# Editing a minibinder against an HTH arsR-type domain-containing protein

The target is an HTH arsR-type domain-containing protein from Actinomycetota.

Target sequence: MFRALGDPVRLRLMSMIASVPEICVCDLTPEFALSGPTISHHLKVLRDAGLVESDRRGTWVWYRVRADAFRQLGALLHIPAPTEASA

Starting binder: SKKKIKKKIKFYKEQIKDLKDLMPAYKKVFKSLKKEIKEAKKKGKTKRPKKVKKALKALNKLFSLAALKRLKKYYKKIVKELKKLL

Co-folded model of the target and the binder:
Amino acid sequence: MFRALGDPVRLRLMSMIASVPEICVCDLTPEFALSGPTISHHLKVLRDAGLVESDRRGTWVWYRVRADAFRQLGALLHIPAPTEASA
Amino acid sequence: SKKKIKKKIKFYKEQIKDLKDLMPAYKKVFKSLKKEIKEAKKKGKTKRPKKVKKALKALNKLFSLAALKRLKKYYKKIVKELKKLL
């Protein structure tokens, strides 16, 4: 899991995917000065590490953070609870 | 068994190495995202800084440099204790 995140491109991809419920690869690729195949390789590394999951919707592949990966990272790193708790 | 203990030591040593590599990657992405927010605001843009702020918030929700350092030290302690069992 941590090995897959030890790269600035993959870590930025992870941050972008984690920032929304789901995101199309079409919105990820333009954020980088890298080829589409290069971005697809990085996304495969994240998927194979169990950090993200994907599904194809017609022409485009959509990505999301796996809920169990998010919980595991939070438990290991003691990430603070969401701020909504005060409501 | 000593075989299981050695396997656990190897696992935690690999995690320590991966956490060591993650720290510079985190610093680079954090700095880059903050710079992008600053530059977009100078250009008077509103949608781009909001999008980048969401990514920065997600990065910080997943990690902090302090948390990564603490976990690395914790794993080093585990390896030390496991070696006593050999």

Every structure and binding effect described here is predicted by computation, not measured.

## Helix 1 and the target's N-terminal region

The first variant pairs L22F with A25G, and its predicted affinity is much lower than that of the starting design, which stays the reference. Binder Phe22 meets the same target residues as the leucine: Phe2, Leu5 and Leu11. Binder Ala25, however, lies against target Gly6, Asp7 and Pro8, whereas the glycine only grazes Leu11. Glycine removes a close-fitting methyl group and tends to destabilize helices, so it is a plausible cause, although the bulkier Phe22 may contribute.

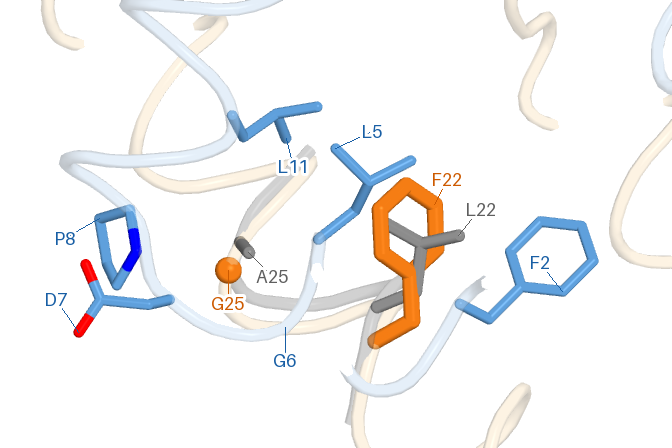
L22F and A25G near target Phe2, Leu5, Pro8 and Leu11, with old side chains in gray, new ones in orange and target residues in blue. Here and below, any dashes link polar atoms that lie close in one sampled model; some don't hold up in repeat predictions, and the text doesn't count them.

D18M with R70M is strongly disfavored by the calculation, which cannot place this variant reliably on the target. In the reference, binder Asp18 touches target Phe2 and forms a salt bridge with Arg3, while binder Arg70 in helix 3 only brushes target Leu77. Methionine cannot pair with a charge, making the missing salt bridge the likelier explanation.

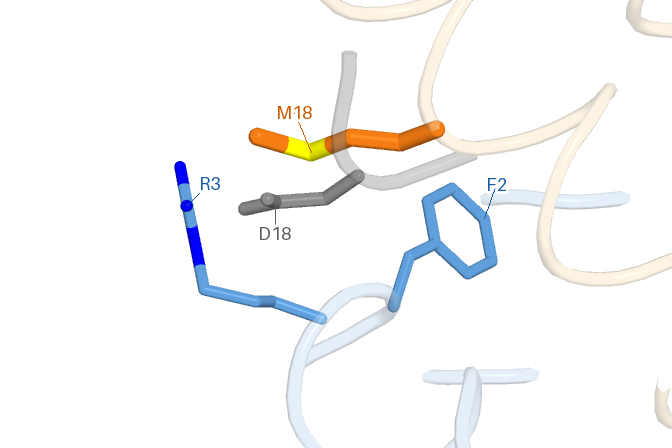
D18M beside target Phe2 and Arg3.

Combining K28H and L59Y makes the binder far less likely to bind, by the model, and again leaves its position uncertain. Binder Lys28 normally rests against target Pro8, and Leu59 in helix 2 against target Leu11. Histidine lacks lysine's long aliphatic stem, and tyrosine brings a large, polar-tipped ring to a hydrophobic contact. Either could be responsible.

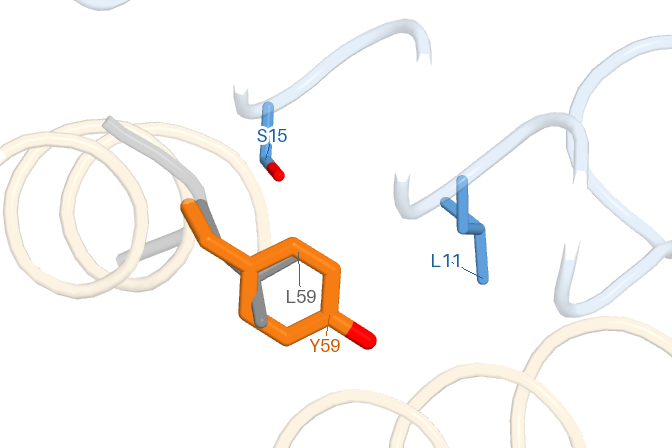
L59Y near target Leu11 and Ser15.

## The surface around target Leu11 and Arg12

K2R, L33F and K35S together have a positive predicted effect, and this variant becomes the reference. Binder positions 2 and 35 have no consistent contact with the target before or after. At position 33 in helix 1, leucine scarcely reaches target Arg12, but phenylalanine lies against both Arg12 and Ser15. An aromatic face suits an arginine side chain, so Phe33 probably supplies the gain, although it is not tested alone.

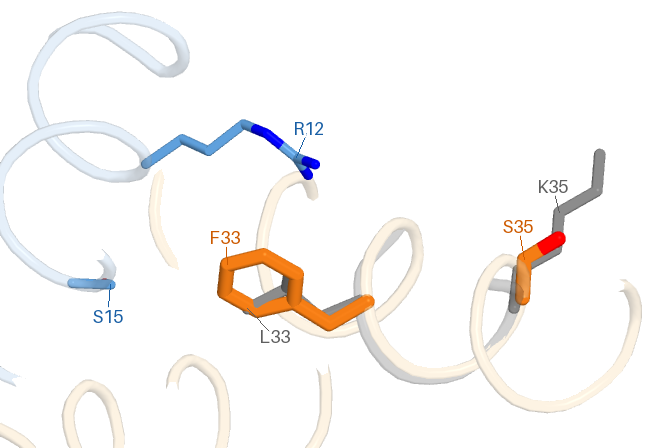
L33F and K35S, with target Arg12 and Ser15.

The set E36D, A55L and L59M is expected to hurt and is not kept. Binder Asp36 preserves the glutamate's salt bridge to target Arg12, and Leu55 touches target Met16 as the alanine does. The clearest loss is at binder position 59, where methionine gives up the leucine's contact with target Leu11 and only skims Ser15. That lost hydrophobic contact may account for the decline.

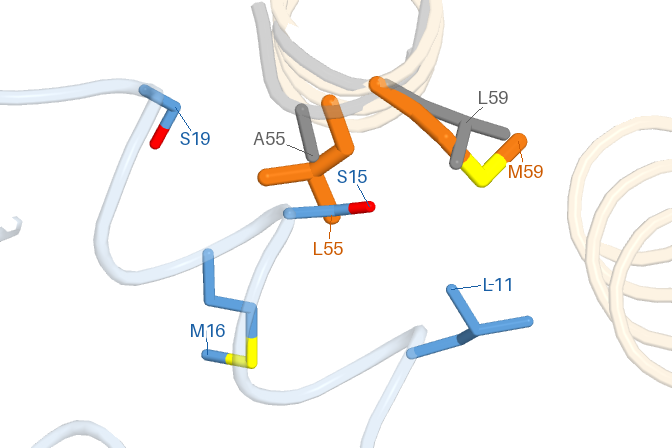
A55L and L59M near target Leu11, Ser15, Met16 and Ser19.

With Y26M and L68I, predicted affinity is lower, so the reference stands. Binder Met26 in helix 1 makes fuller contact with target Leu11 than the tyrosine does, and position 68 in helix 3 stays at the fringe of target Leu77. Binder Leu22 loses touch with target Phe2, but these small shifts do not clearly explain the result.

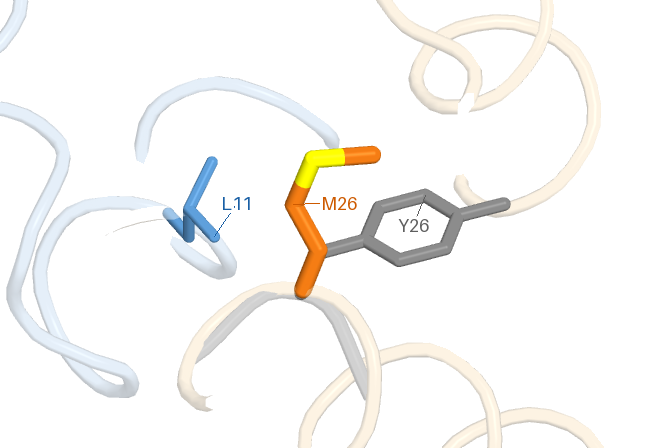
Y26M beside target Leu11.

The calculation strongly disfavors the variant carrying E36Q, F63L and A67L. Binder Phe63, in the loop between helices 2 and 3, fits among target Leu5, Leu11, Leu73 and Leu77. The smaller leucine retains only marginal contact with Leu5 and Leu11. Binder Gln36 also reduces the salt bridge with target Arg12 to a hydrogen bond, while Leu67 touches target Leu77 as the alanine does. An underfilled hydrophobic pocket is probably the main cost, with the lost charge adding to it.

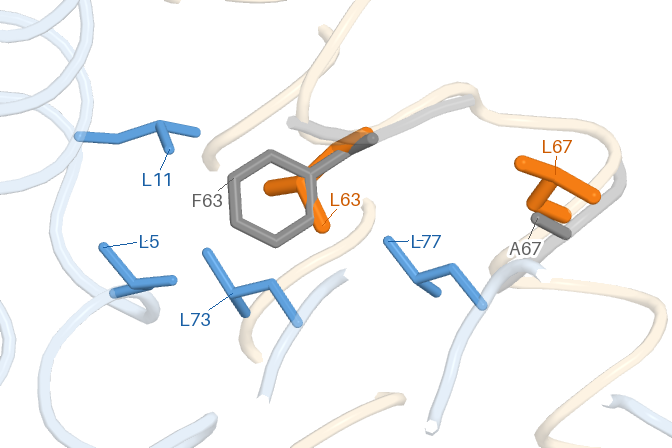
F63L and A67L among target Leu5, Leu11, Leu73 and Leu77.

## The hydrophobic patch at target Phe2 and Leu5

L19G with K28R has a large negative predicted effect, and no dependable bound arrangement emerges. In the reference, binder Leu19 covers target Phe2 and Lys28 leans on target Pro8. Arginine keeps the charge and much of the reach of lysine, whereas glycine removes a whole hydrophobic side chain from within helix 1. L19G is therefore the more likely cause.

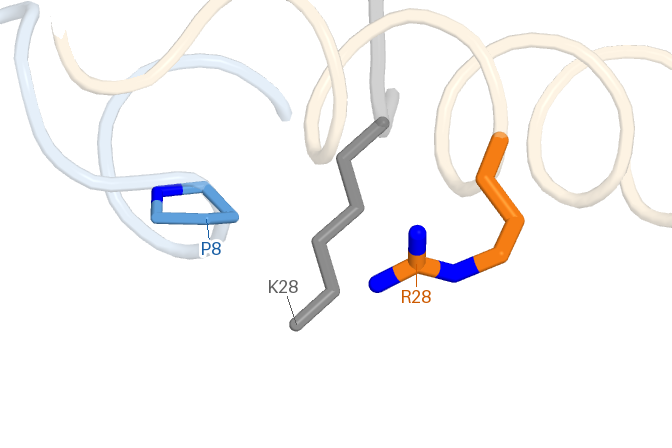
K28R beside target Pro8, with the variant superimposed on the reference's pose.

A variant with L19K, Y26E and F63Y is also much less likely to bind, by the model, and its placement is unresolved. The original binder residues all face hydrophobic parts of the target: Leu19 meets Phe2, Tyr26 lightly meets Leu11, and Phe63 occupies the leucine-lined pocket. Each edit adds a charge or a hydroxyl group. Burying such groups without polar partners is costly, which may explain the outcome without singling out one edit.

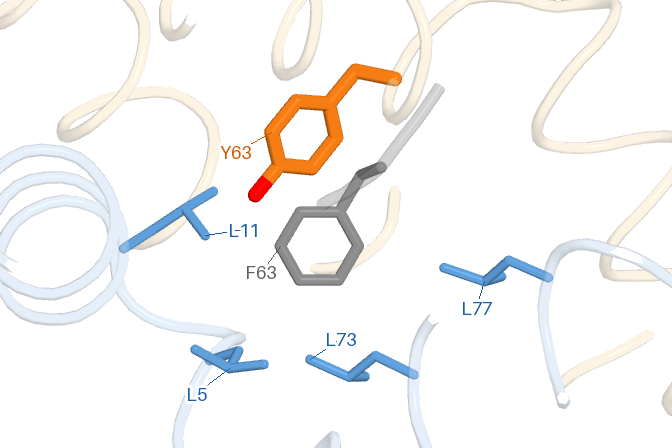
F63Y among target Leu5, Leu11, Leu73 and Leu77, with the variant overlaid on the reference's pose.

Predicted affinity falls with D18E, F33M and L71M, and the reference is retained. Binder Glu18 forms a hydrogen bond to the backbone of target Arg3 in place of the aspartate's salt bridge. Binder Met33 keeps target Arg12 but loses Ser15, and position 71 in helix 3 shifts from target Phe2 and Leu77 to Leu76 and Ile79. Binder Leu59 also moves from target Leu11 to Ser15. Even these conservative edits seem to disturb the fit.

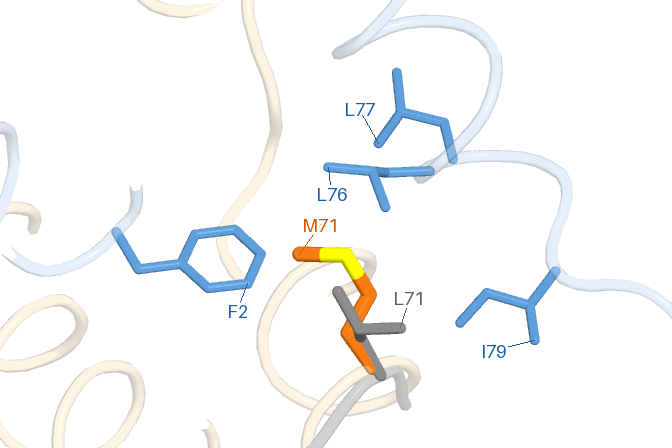
L71M near target Phe2, Leu76, Leu77 and Ile79.

## Helix 2 and the surface around target Ser15 and Met16

A58I with R70N leaves predicted affinity essentially unchanged, and the edits are not adopted. Binder Ile58 sits against target Ala18 and Ser19, just as the alanine does, and Asn70 gives up the arginine's faint contact with target Leu77. Both positions appear to have some latitude, and the added bulk at 58 brings no evident benefit.

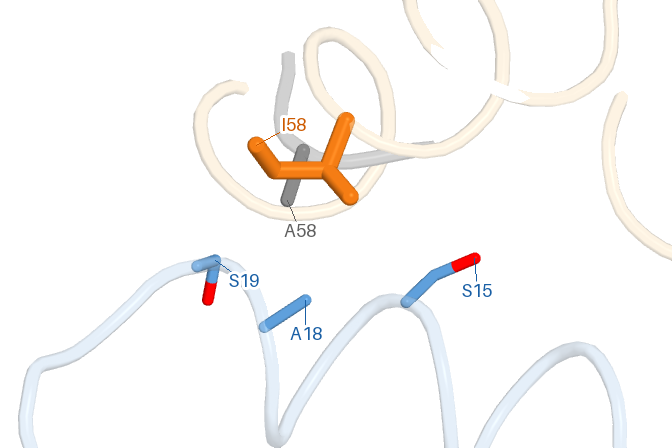
A58I near target Ser15, Ala18 and Ser19.

The pair K51E and A58L is disfavored by the calculation. Binder Leu58 keeps target Ala18 and Ser19 and extends to Phe70. Binder Lys51, though, forms a salt bridge with target Glu31, and the glutamate that replaces it merely brushes target Ser19. Since a larger residue at 58 appears tolerated in the preceding variant, the charge reversal is the more plausible liability.

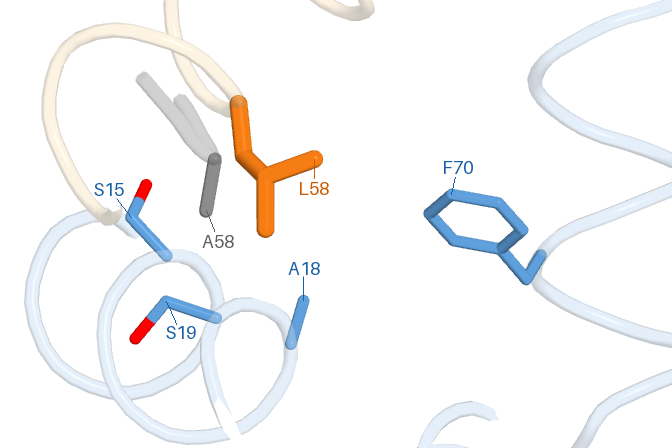
A58L near target Ser15, Ala18, Ser19 and Phe70.

V29F together with the reversion F33L is expected to hurt, leaving the reference in place. Binder Val29 in helix 1 nestles against target Pro8, Leu11 and Arg12. Phenylalanine there gains Ser15 but loses Pro8, while binder Leu33 keeps only Arg12. In helix 2, binder Ala55 and Leu59 lose target Met16 and Leu11, respectively. A ring at 29 apparently cannot substitute for the one at 33, perhaps because it displaces neighboring contacts.

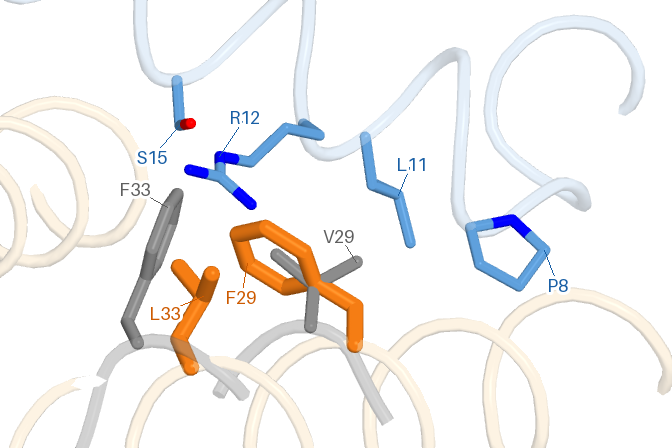
V29F and F33L near target Pro8, Leu11, Arg12 and Ser15.

A55H plus L62H raises predicted affinity, and the variant is adopted as the reference. Binder His55 keeps the alanine's contact with target Met16 and adds a hydrogen bond to Ser19. His62 retains the leucine's contact with target Phe70 but releases Met14. Neighboring binder Phe63 now reaches target Met14 and Phe70 while leaving Leu77, which binder Leu68 takes up. The gain could come from the hydrogen bond, this repacking or both.

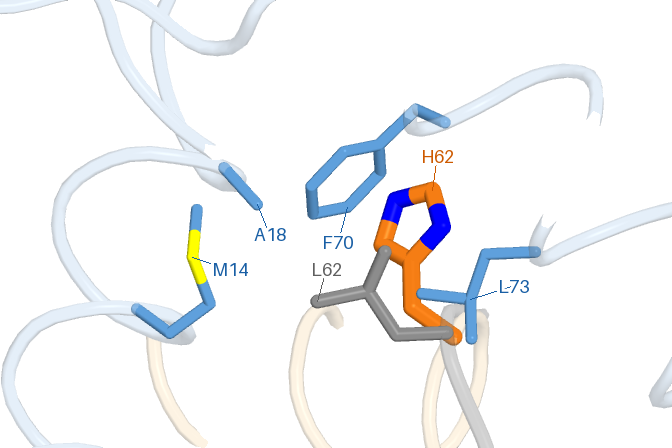
L62H near target Met14, Ala18, Phe70 and Leu73.

The predicted effect of H55I, L59F and A67G is negative, so the variant is set aside. Binder Ile55 touches target Ser15 and Met16 but cannot make the histidine's hydrogen bond to Ser19. Binder Phe59 leaves target Leu11 for Ser15, much as methionine does at that position. Gly67 in helix 3 has only slight contact with target Leu77, and binder Phe63 loses target Phe70. Several losses coincide, so their shares are unclear.

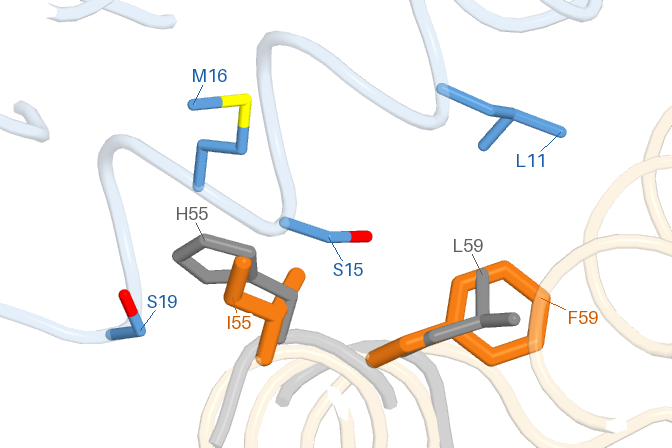
H55I and L59F near target Leu11, Ser15, Met16 and Ser19.

## The margins of the interface

P24K with A67G is favored by the calculation and becomes the reference. Neither proline nor lysine at binder position 24 engages the target consistently, and Gly67 again weakens the alanine's contact with target Leu77, so the contacts do not explain the gain. Proline disrupts helical hydrogen bonding, and removing it may stabilize helix 1. The result also suggests that the preceding variant's decline comes from position 55 or 59.

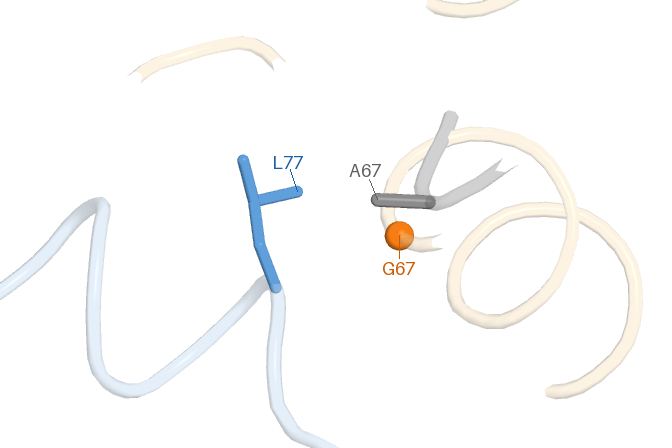
A67G beside target Leu77.

K51R and K54R, both in helix 2, are predicted to be about neutral and are not kept. Binder Arg51 preserves the lysine's salt bridge with target Glu31. Binder Arg54 lies more firmly against target Ser19, where the lysine only grazes Ser19 and Val20. Either basic residue seems to serve at these positions.

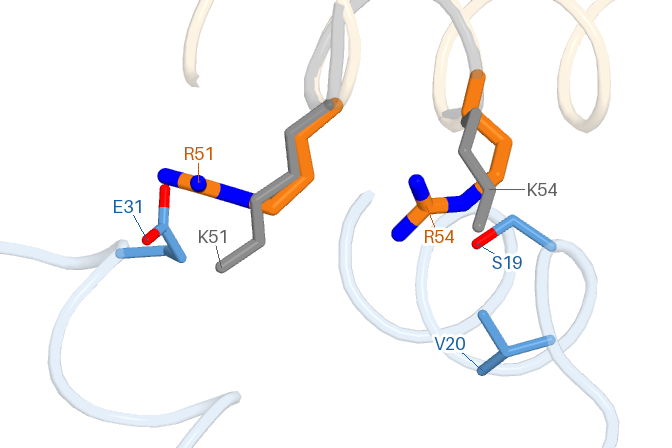
K51R and K54R near target Ser19, Val20 and Glu31.

## The resulting complex

The best design overall carries K2R, P24K, L33F, K35S, A55H, L62H and A67G. Its modelled interface is confident, and its predicted affinity is far higher than that of the starting design.

Final binder: SRKKIKKKIKFYKEQIKDLKDLMKAYKKVFKSFKSEIKEAKKKGKTKRPKKVKKHLKALNKHFSLAGLKRLKKYYKKIVKELKKLL

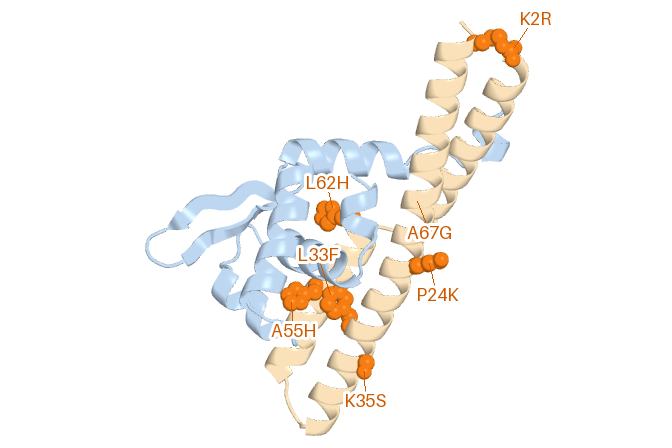
The whole final complex, with the target in pale blue, the binder in pale orange and side chains that differ from the start as orange spheres.

## What the target wants from a binder

The predictions favor a closely fitted hydrophobic center, though these preferences are inferred from grouped edits. Binder Phe63 fills the pocket formed by target Leu5, Leu11, Met14, Phe70 and Leu73. Around it, binder Leu19 and Leu71 cover target Phe2, while Leu22 and Leu59 meet target Leu11. Near target Pro8, the favored binder residues are the compact Ala25 and Val29, along with Lys28.

At the rim, the calculation favors complementary charges: binder Asp18 for target Arg3, an acidic residue at 36 for Arg12, and lysine or arginine at 51 for Glu31. It also favors an aromatic ring at 33, against target Arg12 and Ser15, and the histidine pair at 55 and 62, against target Met16 and Phe70. The hydrogen bond from binder His55 to target Ser19 is not evident in the final model, so it is a less secure guide. Binder positions 54, 58, 67 and 70 appear more permissive.

The predictions argue against glycine on the contact face of helix 1, charged residues facing the hydrophobic patch, and loss of the rim salt bridges. Variants that shrink binder Phe63, add a hydroxyl to it or replace Leu59 are all disfavored. Added bulk is expected to help only where it reaches new target surface without displacing the central contacts.